Researcher: The target is the bacterial nitrogen fixation protein NifX: MNTKITVEGDRSMNDAMKVAFATKDMEEINAHFGGAREFVVYNVSKEGFSLCEVIKTDTTGIEDDDKTDFRVRALRGVNIMYCESIGGTAAAKVIRAGIHPMKVNEPTLIEDILKSLVAMINSNPPPWIKRIIHMQTEHDIRQDRWAEGE

The starting nanobody, numbered sequentially rather than by an antibody scheme, is: QVQLVESGGGLVQPGGSLRLSCAASGFTFSDYDMNWVRQPPGKGLEWVSDINWLGAVTTYADSVEGRFTIIRDNDKKMVYLQMTSLKTEDTAVYYCARGSNLLLSPDWMEGLDYEGQGTQVTVSS

In silico complex, binder last:
């Protein structure tokens, strides 16, 4: 059963990046991508984070060759995906879909990553995160210039 | 213990080329993003380039994009920086740095591990 929590966002939350976490318990990043049955998705911006949705990825009845494609499709629109591990072929498909895969090498709480991402956005994020945020800012600037008669 | 050994620096003329190498040991190399950072004379560290743990995603500082190429070889545990069209502004000590998997530092550069002595690149006008 797919359970989604939709938060009616203001414009600042629409500029948020979407971060998914492969999880067995909704608390830790503790699932391998290829076996993950759940991904929890958060909107993350300089103002904070909020739950966007919970994606169930039950692959019962899906052929092995198609399971990765099913998971990648389920994550459409996600910018960053945290997991415990991911195989090379799956990672290539995830990257091709525009999703940045991150793997953790120690027990890690989802909330700790979320707090750190918010702090990082407000300070000095890595360039690839700057690009995610910058693409939203560029879109907003272009819309403003068009409205001014450009 | 994490060890990063840079090499390949030298004296070149503007417009020249160099390839820097970084030999990594003491950690599971294929688990980590790798970076090049540099320190120009009398200045602080500047980030140059990043390559993800798979070798599939690369990013560059605006000042070097189009001129520098970062490459990794996970089998050999090596990172390279191919530099072309060198300018006097590229003069610096270049360091290879291991990235953080968790991004837990608000300033991501403070989370980089750079253990080596660096390699000097000098571009004389």
């Amino acid at each position: 059963m797919n359970t989604k929590i939709t938060v009616e966002g203001d414009r600042s939350m629409n500029d948020a990046m979407k971060v998914a976490f492969a999880t067995k318990d909704m608390e830790e990043i503790n699932a391998h991508f290829g076996g993950a049955r759940e991904f929890v998705v958060y909107n993350v911006s300089k103002e904070g984070f909020s739950l966007c949705e919970v994606i169930k990825t039950d692959t019962t009845g899906i052929e092995d060759d198609d399971k990765t494609d099913f998971r990648v499709r389920a994550l459409r629109g996600v910018n960053i995906m945290y997991c415990e591990s991911i195989g090379g072929t799956a990672a290539a498909k995830v990257i091709r879909a525009g999703i940045h895969p991150m793997k953790v090498n120690e027990p890690t709480l989802i909330e700790d990553i979320l707090k750190s991402l918010v702090a990082m956005i407000n300070s000095n994020p890595p360039p690839w995160i700057k690009r995610i945020i910058h693409m939203q800012t560029e879109h907003d600037i272009r819309q403003d210039r068009w409205a001014e008669g450009e | 213990q994490v060890q990063l050994v840079e090499s390949g620096g030298g004296l070149v003329q503007p417009g020249g080329s160099l390839r820097l190498s970084c030999a990594a040991s003491g950690f599971t190399f294929s688990d980590y993003d790798m970076n090049w950072v540099r320190q120009p004379p009398g200045k602080g560290l500047e980030w140059v380039s990043d390559i993800n743990w798979l070798g599939a995603v690369t990013t560059y500082a605006d000042s070097v994009e189009g001129r520098f190429t970062i490459i990794r070889d996970n089998d050999k545990k090596m990172v390279y920086l191919q530099m072309t069209s060198l300018k006097t502004e590229d003069t610096a000590v270049y360091y290879c740095a291991r990235g953080s998997n968790l991004l837990l530092s608000p300033d991501w550069m403070e989370g980089l591990d750079y253990e080596g002595q660096g390699t000097q690149v000098t571009v004389s006008s």

Modeller: Every structure and binding effect we discuss is computed, not measured.

Researcher: Binder Asp107 rests against target Asn124 and hydrogen-bonds to it. What happens to binding with D107S?

Modeller: Predicted binding decreases, so the starting sequence remains the working design. The variant has no reliable pose, though serine may be too short to reach Asn124.

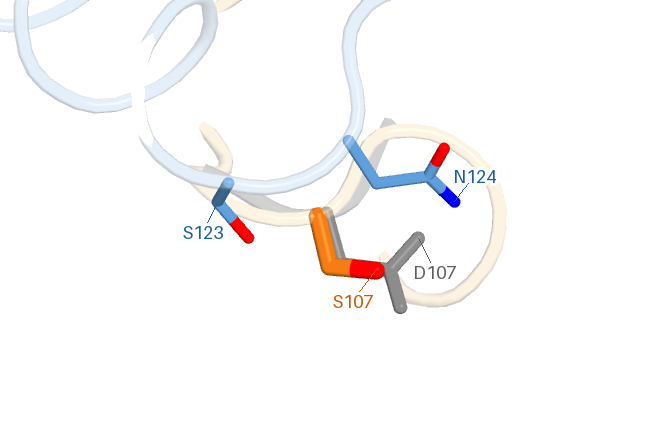
D107S beside target Ser123 and Asn124, with the old side chain gray, the new one orange and target residues blue. Only one of the repeated predictions is pictured each time, with dashes for its possible hydrogen bonds; a bond that most other predictions lack is treated as absent in the text.

Researcher: Binder Leu104 only grazes target Ile113 and Ser116. Does L104N give better affinity?

Modeller: No, predicted affinity is about equal, and leucine stays. Asparagine just brushes Ser116, and there is probably little contact to lose here.

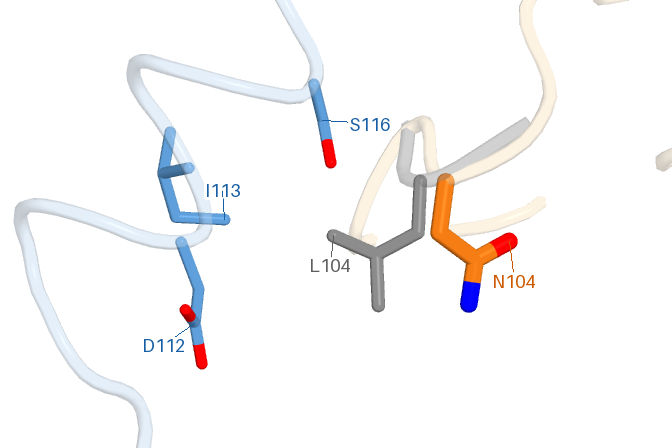
L104N near target Asp112, Ile113 and Ser116.

Researcher: Binder Ser30 skims target Lys103, Asp31 forms a salt bridge with that lysine, and Val57 leans on target Ile95. After S30I/D31S/V57G, does the binder attach better?

Modeller: No, it is predicted to attach less well, and its placement is uncertain. Removing the charge or the valine's nonpolar surface could each hurt, but their effects cannot be separated.

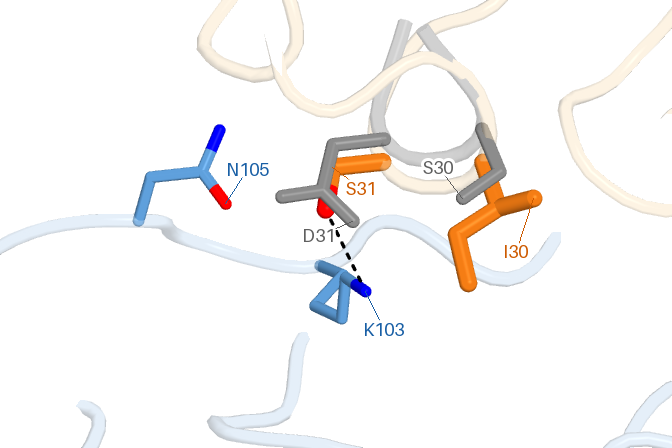
D31S and S30I with target Lys103 and Asn105.

Researcher: What happens with V57L alone, at that same contact with target Ile95?

Modeller: Predicted binding increases, and this becomes the working design. Leucine keeps the Ile95 contact and also reaches target His100. Its extra carbon probably lets it bury more surface while remaining nonpolar.

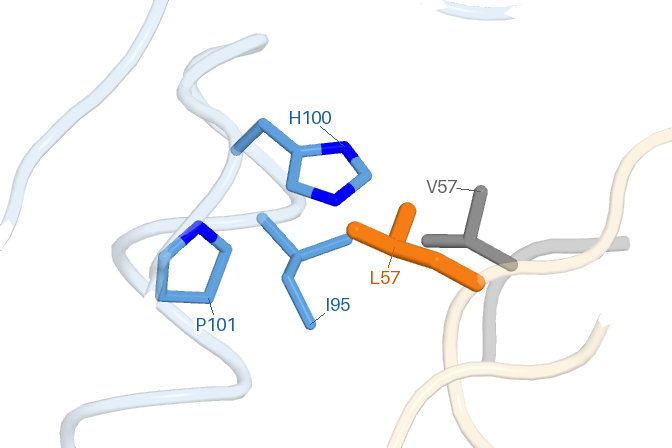
V57L with target Ile95, His100 and Pro101.

Researcher: Binder Trp53 lies against target Ile86 and Lys103. Binder Pro106 touches target Ala119 and makes backbone hydrogen bonds to Ser123 and Asn124, the partner of binder Asp107. Does W53F/P106I/D107Q improve affinity?

Modeller: No, predicted affinity is far poorer, with no dependable pose. A smaller aromatic ring, a loop freed of proline's rigidity and a lost charge are all possible causes.

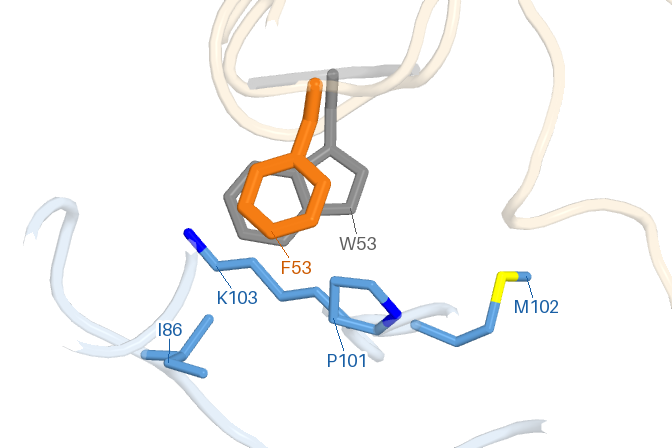
W53F with target Ile86, Pro101, Met102 and Lys103.

Researcher: Binder Leu54 sits on target Ala91. Does the binder attach better after L54F?

Modeller: Yes, it is predicted to attach far better, and L54F joins V57L in the working design. The ring covers target Gly88, Ala91, Ala92 and Ile95, while binder Trp53 gains a hydrogen bond to the backbone of target Pro101. Glycine and alanines leave a shallow helix surface that probably suits a flat ring.

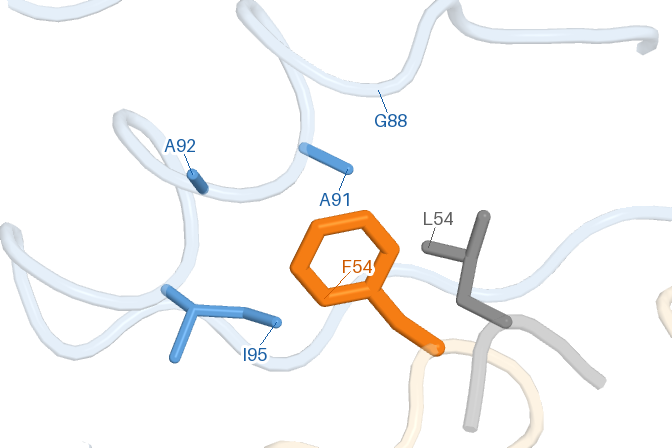
L54F with target Gly88, Ala91, Ala92 and Ile95.

Researcher: Binder Asp31 pairs with target Lys103, binder Asn101 hydrogen-bonds to that lysine's backbone, and binder Leu102 contacts target Val104, Glu106 and Ile113. What does D31W/N101Y/L102Q do to binding?

Modeller: Predicted binding falls sharply. Trp31 touches target Asn105, Tyr101 hydrogen-bonds to it, and Gln102 retains only Val104. A salt bridge appears between binder Asp62 and target Arg131, but the gains apparently fail to offset the lost Lys103 interactions and nonpolar packing. No single mutation can be blamed.

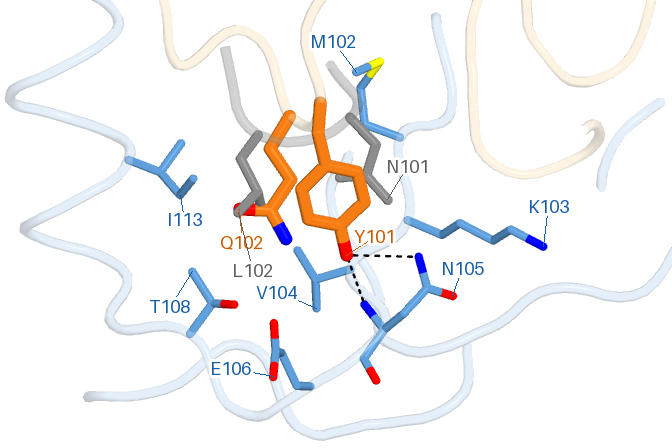
L102Q and N101Y with target Lys103, Val104, Asn105, Glu106 and Ile113.

Researcher: Binder Leu57 spans target Ile95 and His100. Does L57N give better affinity than the working design has?

Modeller: No, computed affinity is much poorer. Asparagine touches Ile95 but loses His100. It is close to leucine in size, so the likely problem is a polar amide against a hydrophobic surface.

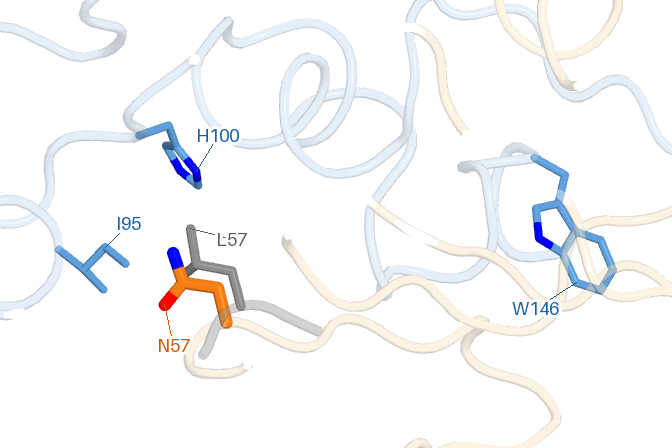
L57N with target Ile95, His100 and Trp146.

Researcher: L57F/L102V/W108Y replaces both leucines just discussed, plus binder Trp108, which lies along target Asn124 through Pro127 and bonds backbone to backbone with Asn124. Does this variant attach better?

Modeller: No, it is expected to attach far less well. Phe57 adds target Ile99 and Pro101, and binder Thr59 meets target Trp128, but Val102 loses target Glu106. Tyr108 keeps the backbone bond yet packs against only Pro126. Reduced coverage of the prolines is a plausible cost, though the mutations are not separated.

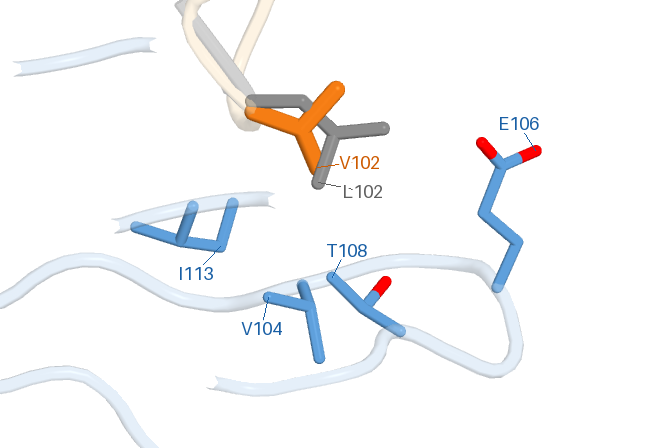
L102V with target Val104, Glu106, Thr108 and Ile113.

Researcher: Binder Tyr32 hydrogen-bonds to target Asn105, and binder Ala56 touches target Ile95. Binder Trp53 nestles among target Ile86, Pro101 and Lys103, bonding to the proline's backbone. What happens with Y32T/W53R/A56D?

Modeller: Predicted binding drops steeply, and no trustworthy pose emerges. Removing aromatic rings while placing charges beside nonpolar target residues may be responsible.

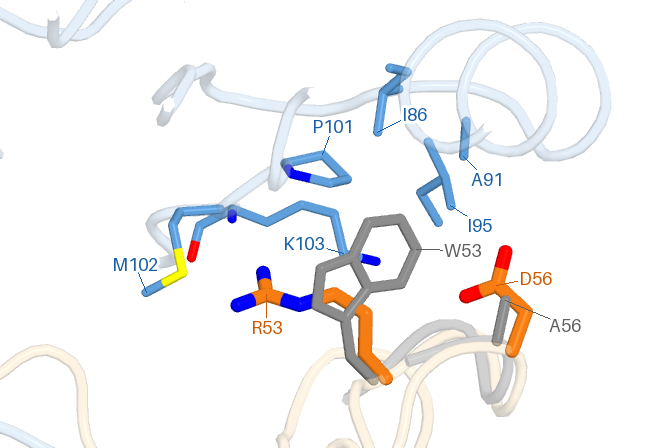
W53R and A56D laid onto the earlier design's pose, with target Ile86, Ala91, Ile95, Pro101 and Lys103.

Researcher: Binder Asn101 has that hydrogen bond to the backbone of target Lys103. Does N101F raise affinity?

Modeller: No, modelled affinity is about equal, so asparagine stays. Phenylalanine exchanges the bond for packing against target Val104, Glu106, Thr108 and Ile113, while binder Leu103 loses target Met102. The gains and losses seem to cancel.

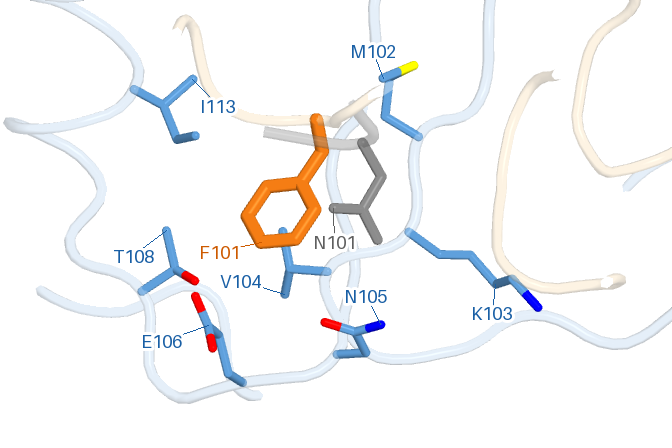
N101F with target Met102, Lys103, Val104, Glu106, Thr108 and Ile113.

Researcher: Binder Leu102 still meets target Val104, Glu106 and Ile113. After L102I, does the binder attach better?

Modeller: No, it is predicted to attach about as before, and the mutation is not kept. Isoleucine loses Glu106, while the backbone of binder Leu103 gains a hydrogen bond to target Ser116. Either isomer apparently serves against Val104 and Ile113.

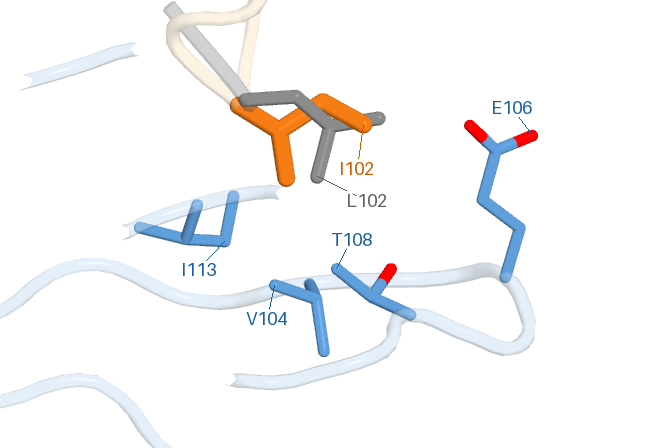
L102I with target Val104, Glu106, Thr108 and Ile113.

Researcher: Binder Asn52 lightly touches target Ile95 and His100, binder Phe54 covers the helix around target Ala91, and binder Thr58 has no lasting target contact. What happens with N52W/F54L/T58W?

Modeller: Predicted binding decreases greatly. Trp52 meets target Ile95 and Pro101, bonding to the latter's backbone, but Leu54 only skims the target and Trp58 stays unengaged. Binder Trp108 gains a bond to the backbone of target Asn124, whereas binder Trp53 loses its Pro101 bond, and binder Ala56 and Leu102 lose target Ile95 and Glu106, respectively. Reversing L54F probably contributes, given its effect alone.

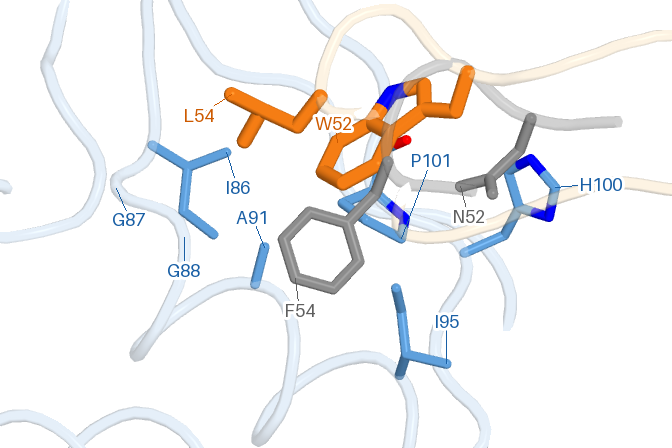
N52W and F54L with target Ile86, Gly88, Ala91, Ile95, His100 and Pro101.

Researcher: Binder Ala56 rests on target Ile95. Does A56Y give better affinity?

Modeller: No, predicted affinity is far poorer. Tyrosine settles on target Ala92, while binder Phe54 leaves target Gly88 and Ala92 and picks up Pro101. Binder Trp53 also loses its hydrogen bond to Pro101. The added bulk appears to push Phe54 out of place.

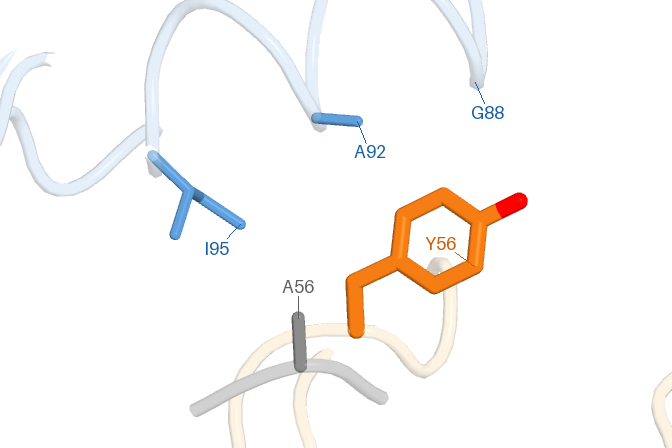
A56Y with target Gly88, Ala92 and Ile95.

Researcher: Binder Leu102 contacts target Val104, Glu106 and Ile113, binder Ser105 grazes target Met120, and binder Asp113 has no consistent target partner. After L102T/S105N/D113K, does the binder attach better?

Modeller: Yes, it is predicted to attach better, and this becomes the working design. Thr102 keeps target Val104 and makes a backbone hydrogen bond to target Tyr82. The new Asn105 only brushes target Ser116 and Met120, and Lys113 has no steady contact either. Binder Leu103 gains a backbone bond to target Ser116, and binder Leu104 now lies against target Thr108 and Asp112. Meanwhile, target Asn124 loses its bond to binder Pro106 and its contacts with binder Asp107. The loop may be reseating more favorably, but no one mutation can take the credit.

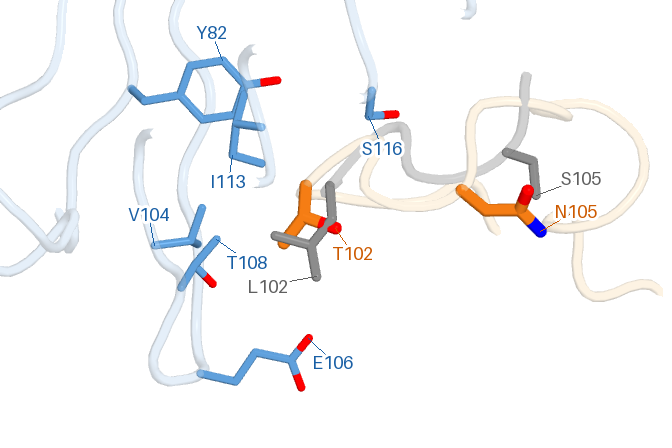
L102T and S105N with target Tyr82, Val104, Glu106, Thr108, Ile113 and Ser116.

Researcher: Which design is best overall?

Modeller: The one carrying L54F/V57L/L102T/S105N/D113K, which has a confidently modelled interface and is predicted to bind far better than the start: QVQLVESGGGLVQPGGSLRLSCAASGFTFSDYDMNWVRQPPGKGLEWVSDINWFGALTTYADSVEGRFTIIRDNDKKMVYLQMTSLKTEDTAVYYCARGSNTLLNPDWMEGLKYEGQGTQVTVSS

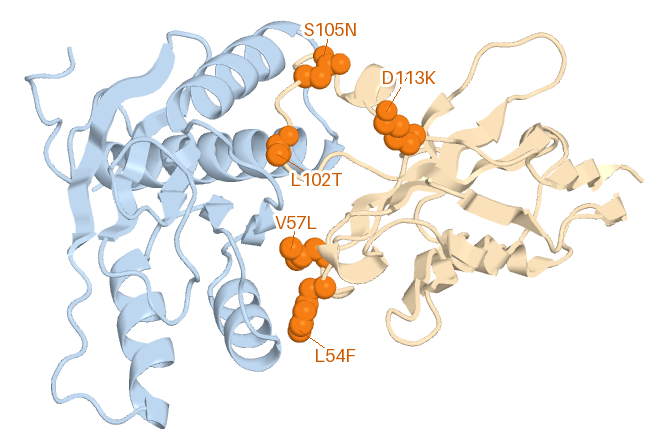
The final complex, with the target pale blue, the binder pale orange and side chains that differ from the start as orange spheres.

Researcher: What does this target want from a binder?

Modeller: The predictions most clearly favor a fitted nonpolar patch against the target helix from Gly88 to Ile95: a flat phenylalanine at binder position 54, a small alanine at 56, and a leucine at 57 that reaches target His100. They argue against bulk at 56 or a polar amide at 57.

They also favor keeping binder Trp53 against target Ile86 and Pro101, binder Trp108 across target Pro125 to Pro127, and acidic binder Asp31 by target Lys103. That evidence is weaker, because those residues change only alongside others. Aspartate is preferred to serine at binder position 107, although the best design does without its Asn124 contacts.

Binder positions 101, 102 and 104 each tolerate a substitution, and the favored loop has Thr102 and Leu103 making backbone bonds to target Tyr82 and Ser116, with nonpolar Leu103 against target Met102, Met120 and Trp128. Throughout, the predictions favor a larger side chain only where it adds contact without costing its neighbors theirs.